Client: The target is the Peptidase M15A C-terminal domain-containing protein from Flavobacteriia.

Target sequence: MPKKYKYFSENDFAKSKIILVPCSIKDMRPSTLERLDEAREYAGIPFKVTCGARSLEHELSKGRDGTTSHLVDHDKEILCKAVDLKLSNSSKRMIALRALLRAGFSRIGVYSWGLHVDDDENKPQNVMWYGGY

Starting binder: NYLIPASPEARARFRRNRRRIHRKLRRIERRAERVKARGPKTRRGKRLSRELGEELITVIEQMGYIVTPEQISAAREADPEDLIDAVDILQPQ

The predicted pose of the binder on its target:
């Protein structure tokens, strides 16, 4: 049974009628969404998810190696541990960043469009990177 | 309707032009926001939304992705919110 979150439901995951990204809230690791829910509470501003889970098939079609923290693979019991958030306003990005860190996310990618955040314990912790666009 | 690269060369060409193409995406987003604010369901609003949808398809091609008939149809029928959602998905790409 899907877990209920205070701020996130199926409609919060990025879907586009033009560009389908096959993501369901069921593809997300519950502990990652609980942490995101806490961060949202601390932030007091909406989080717009622009990317959640990505399938292995999708990653391979783009020439990637299947190591992304966004990966979902139900056959291997892998659930997505990452979200991309739209936060193009600098002040809102800072508010969100402080809240995400307070909630315990320790892996942050900073971009002009917003933030990538993950709690993937199999990767280096306490890191922040700059991706630009 | 996944984003499927047309070729490694097409993606490389996008990366050399990334700043210019991202500016086009932001322009589409701003114009879609104006249509949303000024009346998306009027004849003018629907015409502008269709024009923006066609521009978005061109940008997806310029990003080095294959464009399918389903994507073209969806873009032509998109309201401003659908267009903004698509731009938000494309920005990290």

Consultant: Every structure and outcome here is a computed prediction, not a laboratory measurement.

Client: With the starting binder as the reference, how does H22V+A75M+A86L+I89W fare?

Consultant: It gives a large predicted loss. In the reference, binder His22 rests against target Tyr133, binder Ala75 and Ala86 against target Ile18, and binder Ile89 against target Ala14, Ser16 and Val21. The variant cannot be placed reliably. Enlarging the alanines and isoleucine may crowd that target loop, but no single mutation can be blamed.

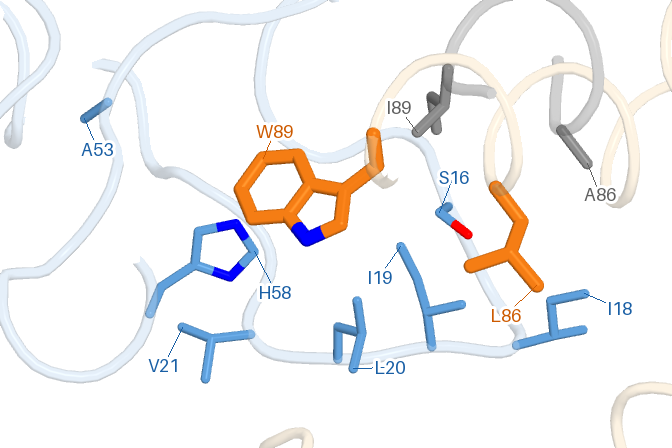
I89W and A86L near target Ser16, Ile18, Ile19 and Val21, with old side chains gray, new ones orange and target residues blue. The close-ups each come from a single predicted structure, whose polar contacts are dashed; the text counts only contacts that most of the models share.

Client: What about H22F alone?

Consultant: Computed binding goes down. His22, in the binder's first helix, meets target Tyr133, whereas phenylalanine leaves the binding mode uncertain. It keeps a ring but lacks histidine's polar nitrogens, so aromatic character alone seems insufficient.

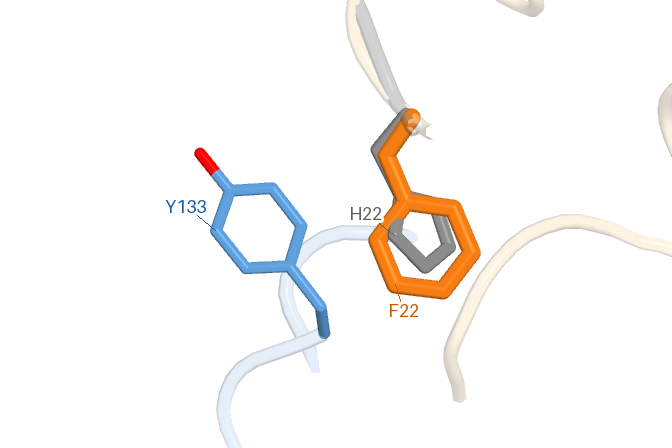
H22F beside target Tyr133, overlaid on the reference pose.

Client: And Q71A, in the third helix?

Consultant: That brings a predicted gain and becomes the reference. Glutamine and alanine both only graze target Ile18, so the contacts don't explain it. Alanine's preference for helices may contribute.

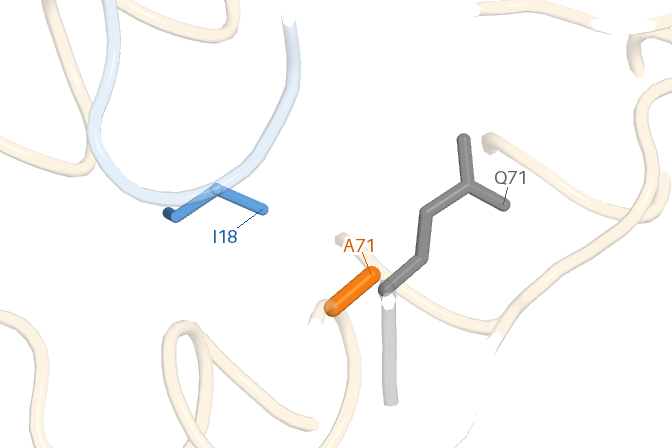
Q71A beside target Ile18.

Client: What does H22F do with Ala71 in place?

Consultant: It underperforms badly in silico. Binder His22 still lies against target Tyr133 in the reference, and replacing it again yields no dependable complex.

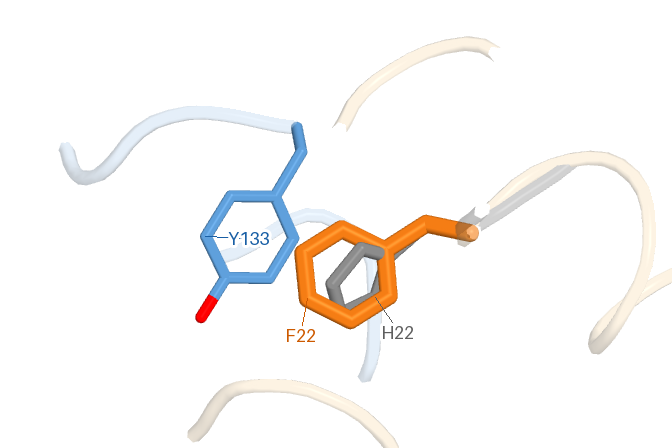
H22F and target Tyr133, with the variant superimposed on the reference.

Client: How about R18K+L56Y+A71E+A78G?

Consultant: Computed binding falls sharply. Beforehand, binder Arg18 touches target Tyr133, while binder Leu56 contacts target Ile18, with binder Ala71 and Ala78 at its fringe. Afterward, the placement is unreliable. Extra bulk and charge around a nonpolar side chain could be responsible, though the effects cannot be separated.

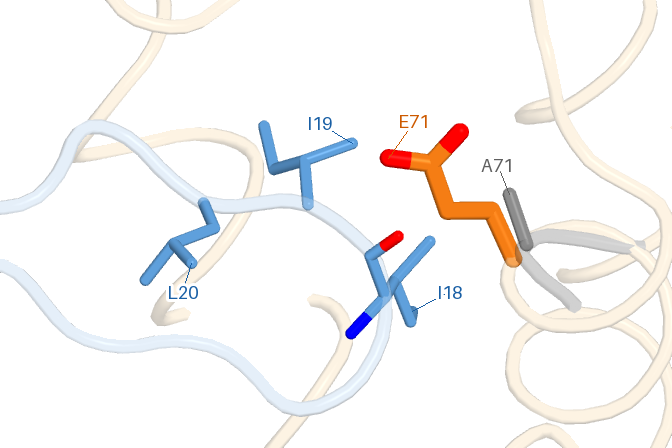
A71E near target Ile18, Ile19 and Leu20, overlaid on the reference pose.

Client: What happens with D88Q, in the fourth helix?

Consultant: It is predicted to be strongly deleterious. Binder Asp88 forms salt bridges with target Lys48 and Lys86 and touches target Thr50. With glutamine, no trustworthy arrangement emerges, plausibly because a neutral amide cannot supply the charge those lysines attract.

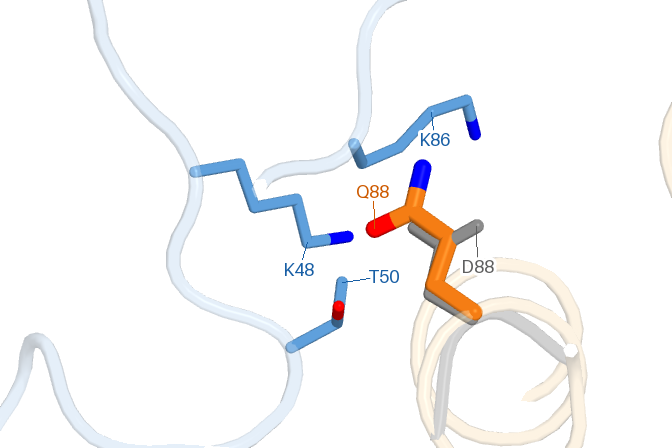
D88Q among target Lys48, Thr50 and Lys86, superimposed on the reference.

Client: And P5Y+D82Y+D88Q+P92V?

Consultant: The predicted loss is large. Binder Tyr82 still touches target Lys17 but lacks aspartate's salt bridge, and binder Gln88 offers a hydrogen bond to target Lys48 in place of ionic pairing. Binder Tyr5 keeps target Lys62 but loses Ser61, while binder Val92 trades target Asp84 for Thr50. Removing the acids is a likely cause, though not isolated here.

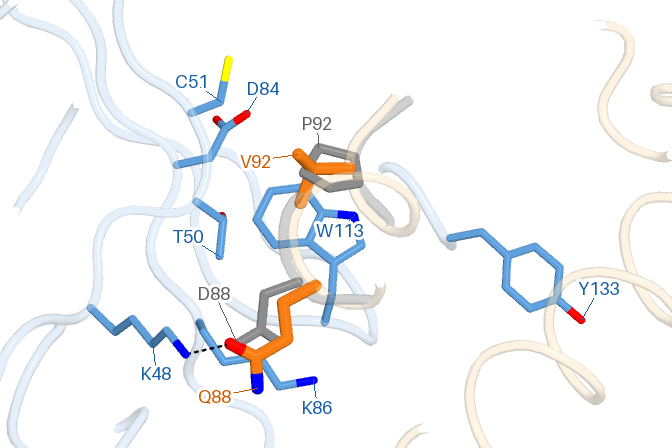
P92V and D88Q with target Lys48, Thr50, Asp84, Lys86 and Trp113.

Client: Does P80A change anything?

Consultant: It is predicted to diminish binding. Neither residue makes lasting contact with the target, so the interface offers no explanation. Proline might help set the start of the binder's fourth helix.

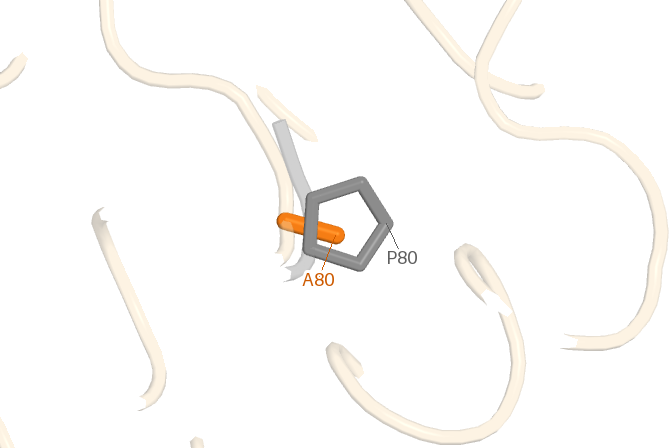
P80A, with no target residue close enough to draw.

Client: What of A74S+A78G+L83I+P92I?

Consultant: Computed binding drops steeply. Binder Ser74 adds a hydrogen bond to the backbone of target Lys17. Binder Gly78 loses a faint contact with target Ile18, which binder Ile83 retains, and binder Ile92 exchanges target Asp84 for Thr50 and Cys51. Elsewhere, binder Asp82 loses its salt bridge to target Lys17, which may outweigh the additions.

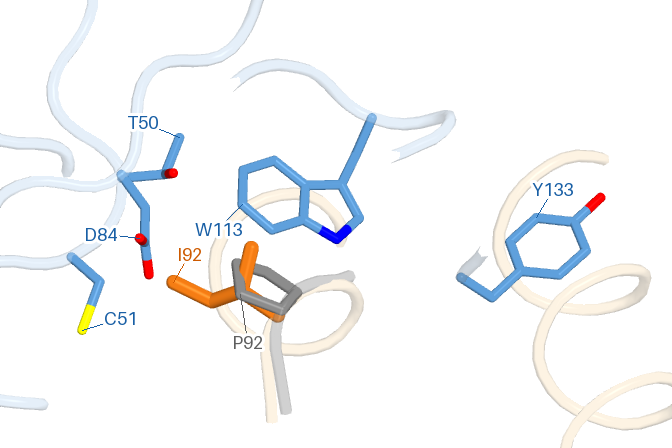
P92I near target Thr50, Cys51, Asp84 and Trp113.

Client: How does D88E compare?

Consultant: It underperforms by a wide margin in silico. Glutamate keeps the charge that binder Asp88 presents to target Lys48 and Lys86, yet the complex becomes uncertain. That suggests side-chain length matters as well as charge.

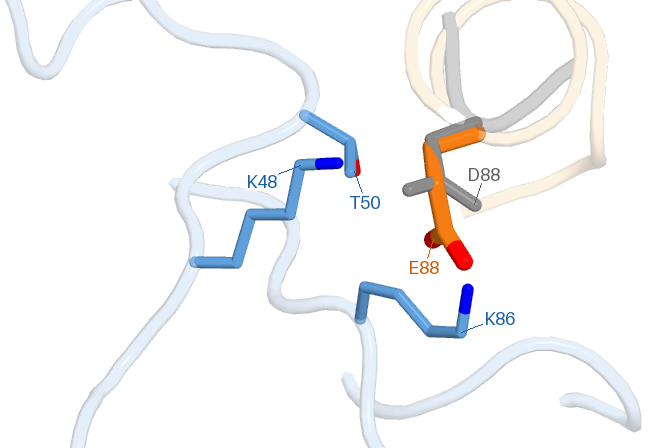
D88E with target Lys48, Thr50 and Lys86, laid over the reference pose.

Client: And P92R?

Consultant: Computed binding goes up, making this the reference. Proline, at the end of the binder's fourth helix, contacts target Asp84 and Trp113. Arginine keeps both, reaches target Thr50 and Cys51, and adds a backbone hydrogen bond to target Arg54. Its long, positive side chain may suit a site with an acid and an aromatic ring. Meanwhile, binder Arg18 and His22 lose contact with target Tyr133.

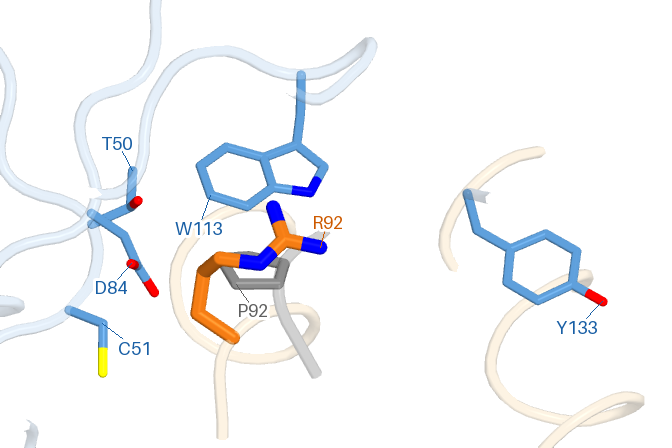
P92R among target Thr50, Cys51, Asp84 and Trp113.

Client: What does H22F do in this background?

Consultant: The result is a predicted loss. Binder His22 now only brushes target Lys62, and phenylalanine finds no steady partner. These contacts don't explain why histidine is preferred.

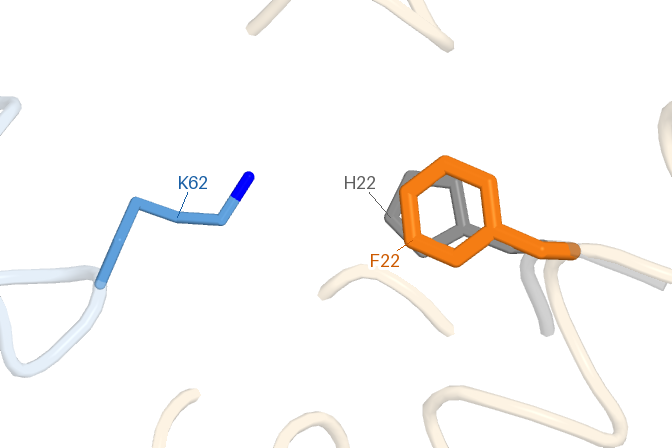
H22F near target Lys62.

Client: And D88Q, now alongside binder Arg92?

Consultant: It underperforms in silico. Glutamine hydrogen-bonds to target Lys48 and stays against target Lys86, but the salt bridges and the contact with target Thr50 disappear. Neutral hydrogen bonding again seems a poor substitute for charge pairing.

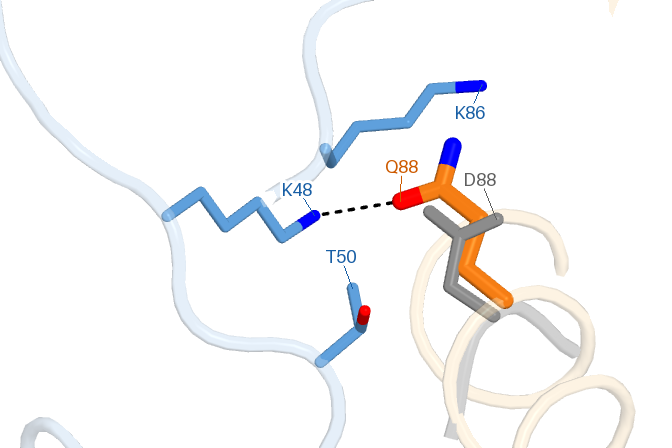
D88Q beside target Lys48, Thr50 and Lys86.

Client: How does I89E do?

Consultant: It is predicted to diminish binding greatly. Binder Ile89 nestles against target Ala14, Lys15 and Ile19, while the glutamate variant has no reliable placement. Burying a charge against the alanine and isoleucine is probably costly, even with a lysine nearby.

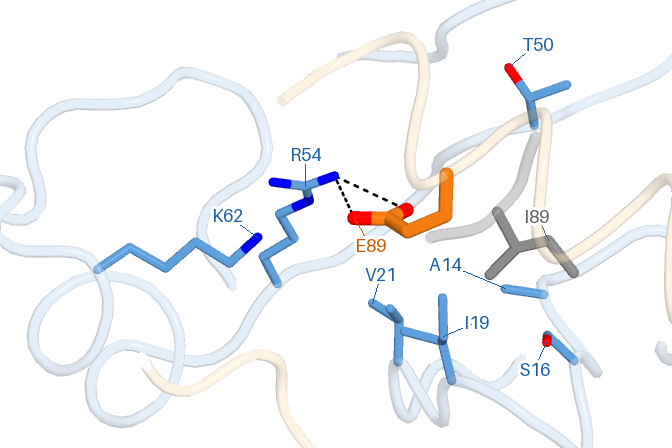
I89E with target Ala14, Ser16, Ile19 and Val21.

Client: What about Y65F?

Consultant: Computed binding declines. Tyr65, in a binder loop, hydrogen-bonds to target His58, whereas phenylalanine merely skims it. Only the hydroxyl is removed, so that bond appears useful.

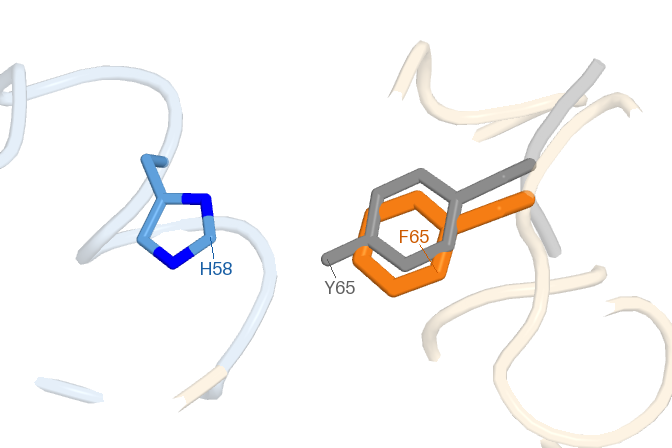
Y65F beside target His58.

Client: And E29N+L56V+D88S+L90F?

Consultant: Together they give a large predicted loss. In the reference, binder Glu29 and Asp88 both pair with target Lys86, while binder Leu56 and Leu90 meet target Ile18 and Ile19, respectively. The variant's position is unresolved. Lost charge and reshaped nonpolar contacts could each contribute.

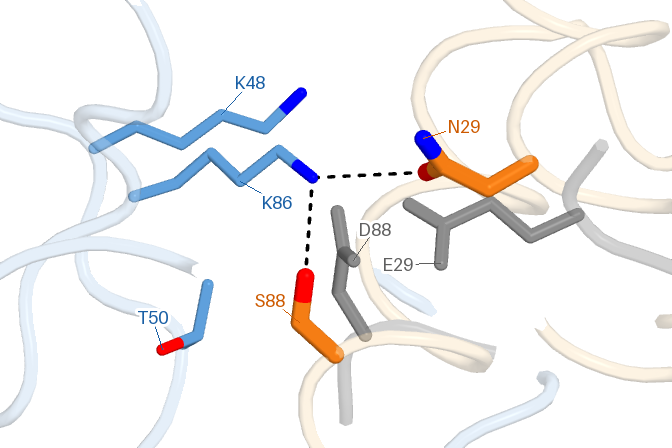
D88S and E29N near target Lys48, Thr50 and Lys86, overlaid on the reference pose.

Client: What does L90Q do?

Consultant: It is predicted to be highly deleterious. Leu90, in the binder's fourth helix, lies against target Ile19, and glutamine leaves no convincing complex. A polar amide presumably makes a poor partner for that hydrocarbon side chain.

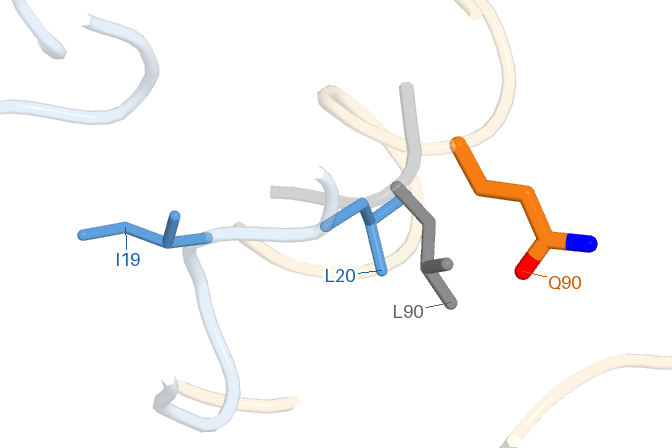
L90Q near target Ile19 and Leu20.

Client: How about D85Y?

Consultant: Computed binding goes far down. Binder Asp85 forms a salt bridge with target Lys48. Tyrosine instead spreads over target Lys15, Ser16 and Lys48 and hydrogen-bonds to the backbone of target Val49, while binder Asn1 loses its hold on target Ile18. The broader contact apparently cannot repay what is lost.

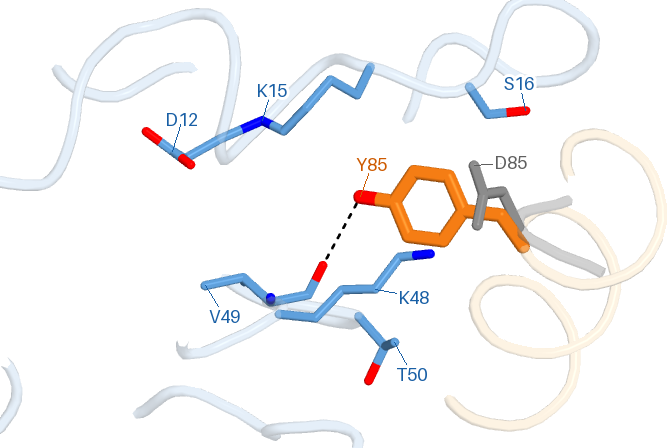
D85Y among target Lys15, Ser16, Lys48 and Val49.

Client: And Y2V+F14Y+G53A+A86T?

Consultant: This variant outperforms the reference in silico and replaces it. Binder Thr86 keeps alanine's contacts with target Ile18 and Ile19 and adds a hydrogen bond to target Ser16. Binder Val2 retains target Leu20 and Pro22 but loses Val21, binder Tyr14 stays against target Lys62, and binder position 53 remains without a steady partner. Threonine's methyl and hydroxyl plausibly suit its mixed surroundings, but no mutation can be credited alone.

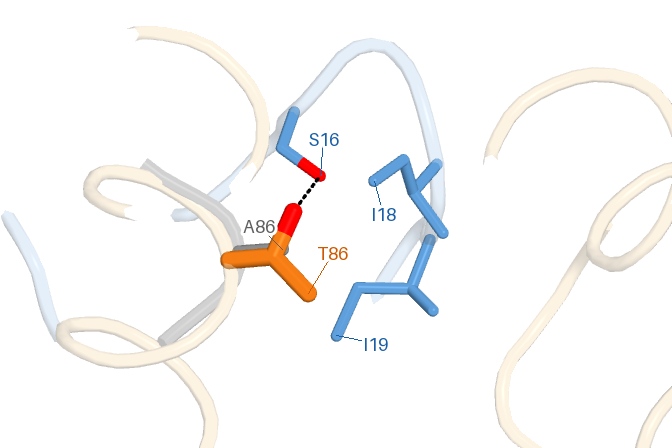
A86T with target Ser16, Ile18 and Ile19.

Client: Which design is best overall?

Consultant: That last variant, which carries Y2V+F14Y+G53A+Q71A+A86T+P92R. It shows a large predicted gain over the start, and its interface is modelled with confidence.

Final binder: NVLIPASPEARARYRRNRRRIHRKLRRIERRAERVKARGPKTRRGKRLSRELAEELITVIEQMGYIVTPEAISAAREADPEDLIDTVDILQRQ

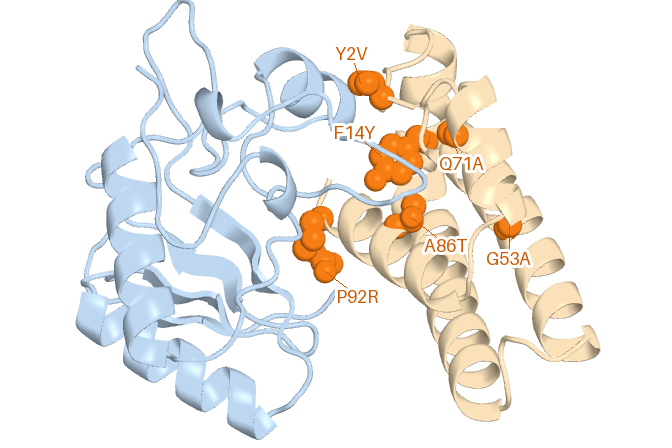
The whole final complex, with the target pale blue, the binder pale orange and side chains that differ from the start as orange spheres.

Client: So what does this target want from a binder?

Consultant: The predictions favor an interface built largely on the binder's fourth helix, combining nonpolar contact with well-placed acids. Binder Ile89 and Leu90 cover target Ile19, and binder Ala74, Ala75 and Ala78 fit around target Ile18. Binder position 86 accommodates a small residue, with threonine also reaching target Ser16.

The target's lysines call for negative partners. Binder Asp85 pairs with target Lys48, binder Asp88 and Glu29 with target Lys86, and binder Asp82 with target Lys17. Single mutations support the aspartates at 85 and 88, while the other acids change only in combinations.

At binder position 92, the predictions favor arginine over proline, reaching across target Thr50, Cys51, Asp84 and Trp113. They also favor tyrosine at binder position 65, for its hydrogen bond to target His58. The binder's N-terminus adds backbone pairing with target Leu20.

On the binder, they argue against glutamate at 89, glutamine at 90, tyrosine at 85, and either neutralizing or lengthening Asp88. Adding several bulky residues around the target's Ile18 loop also looks risky. Binder His22 and Pro80 are best kept too, since the replacements tried lower computed binding even where direct contact is slight or absent.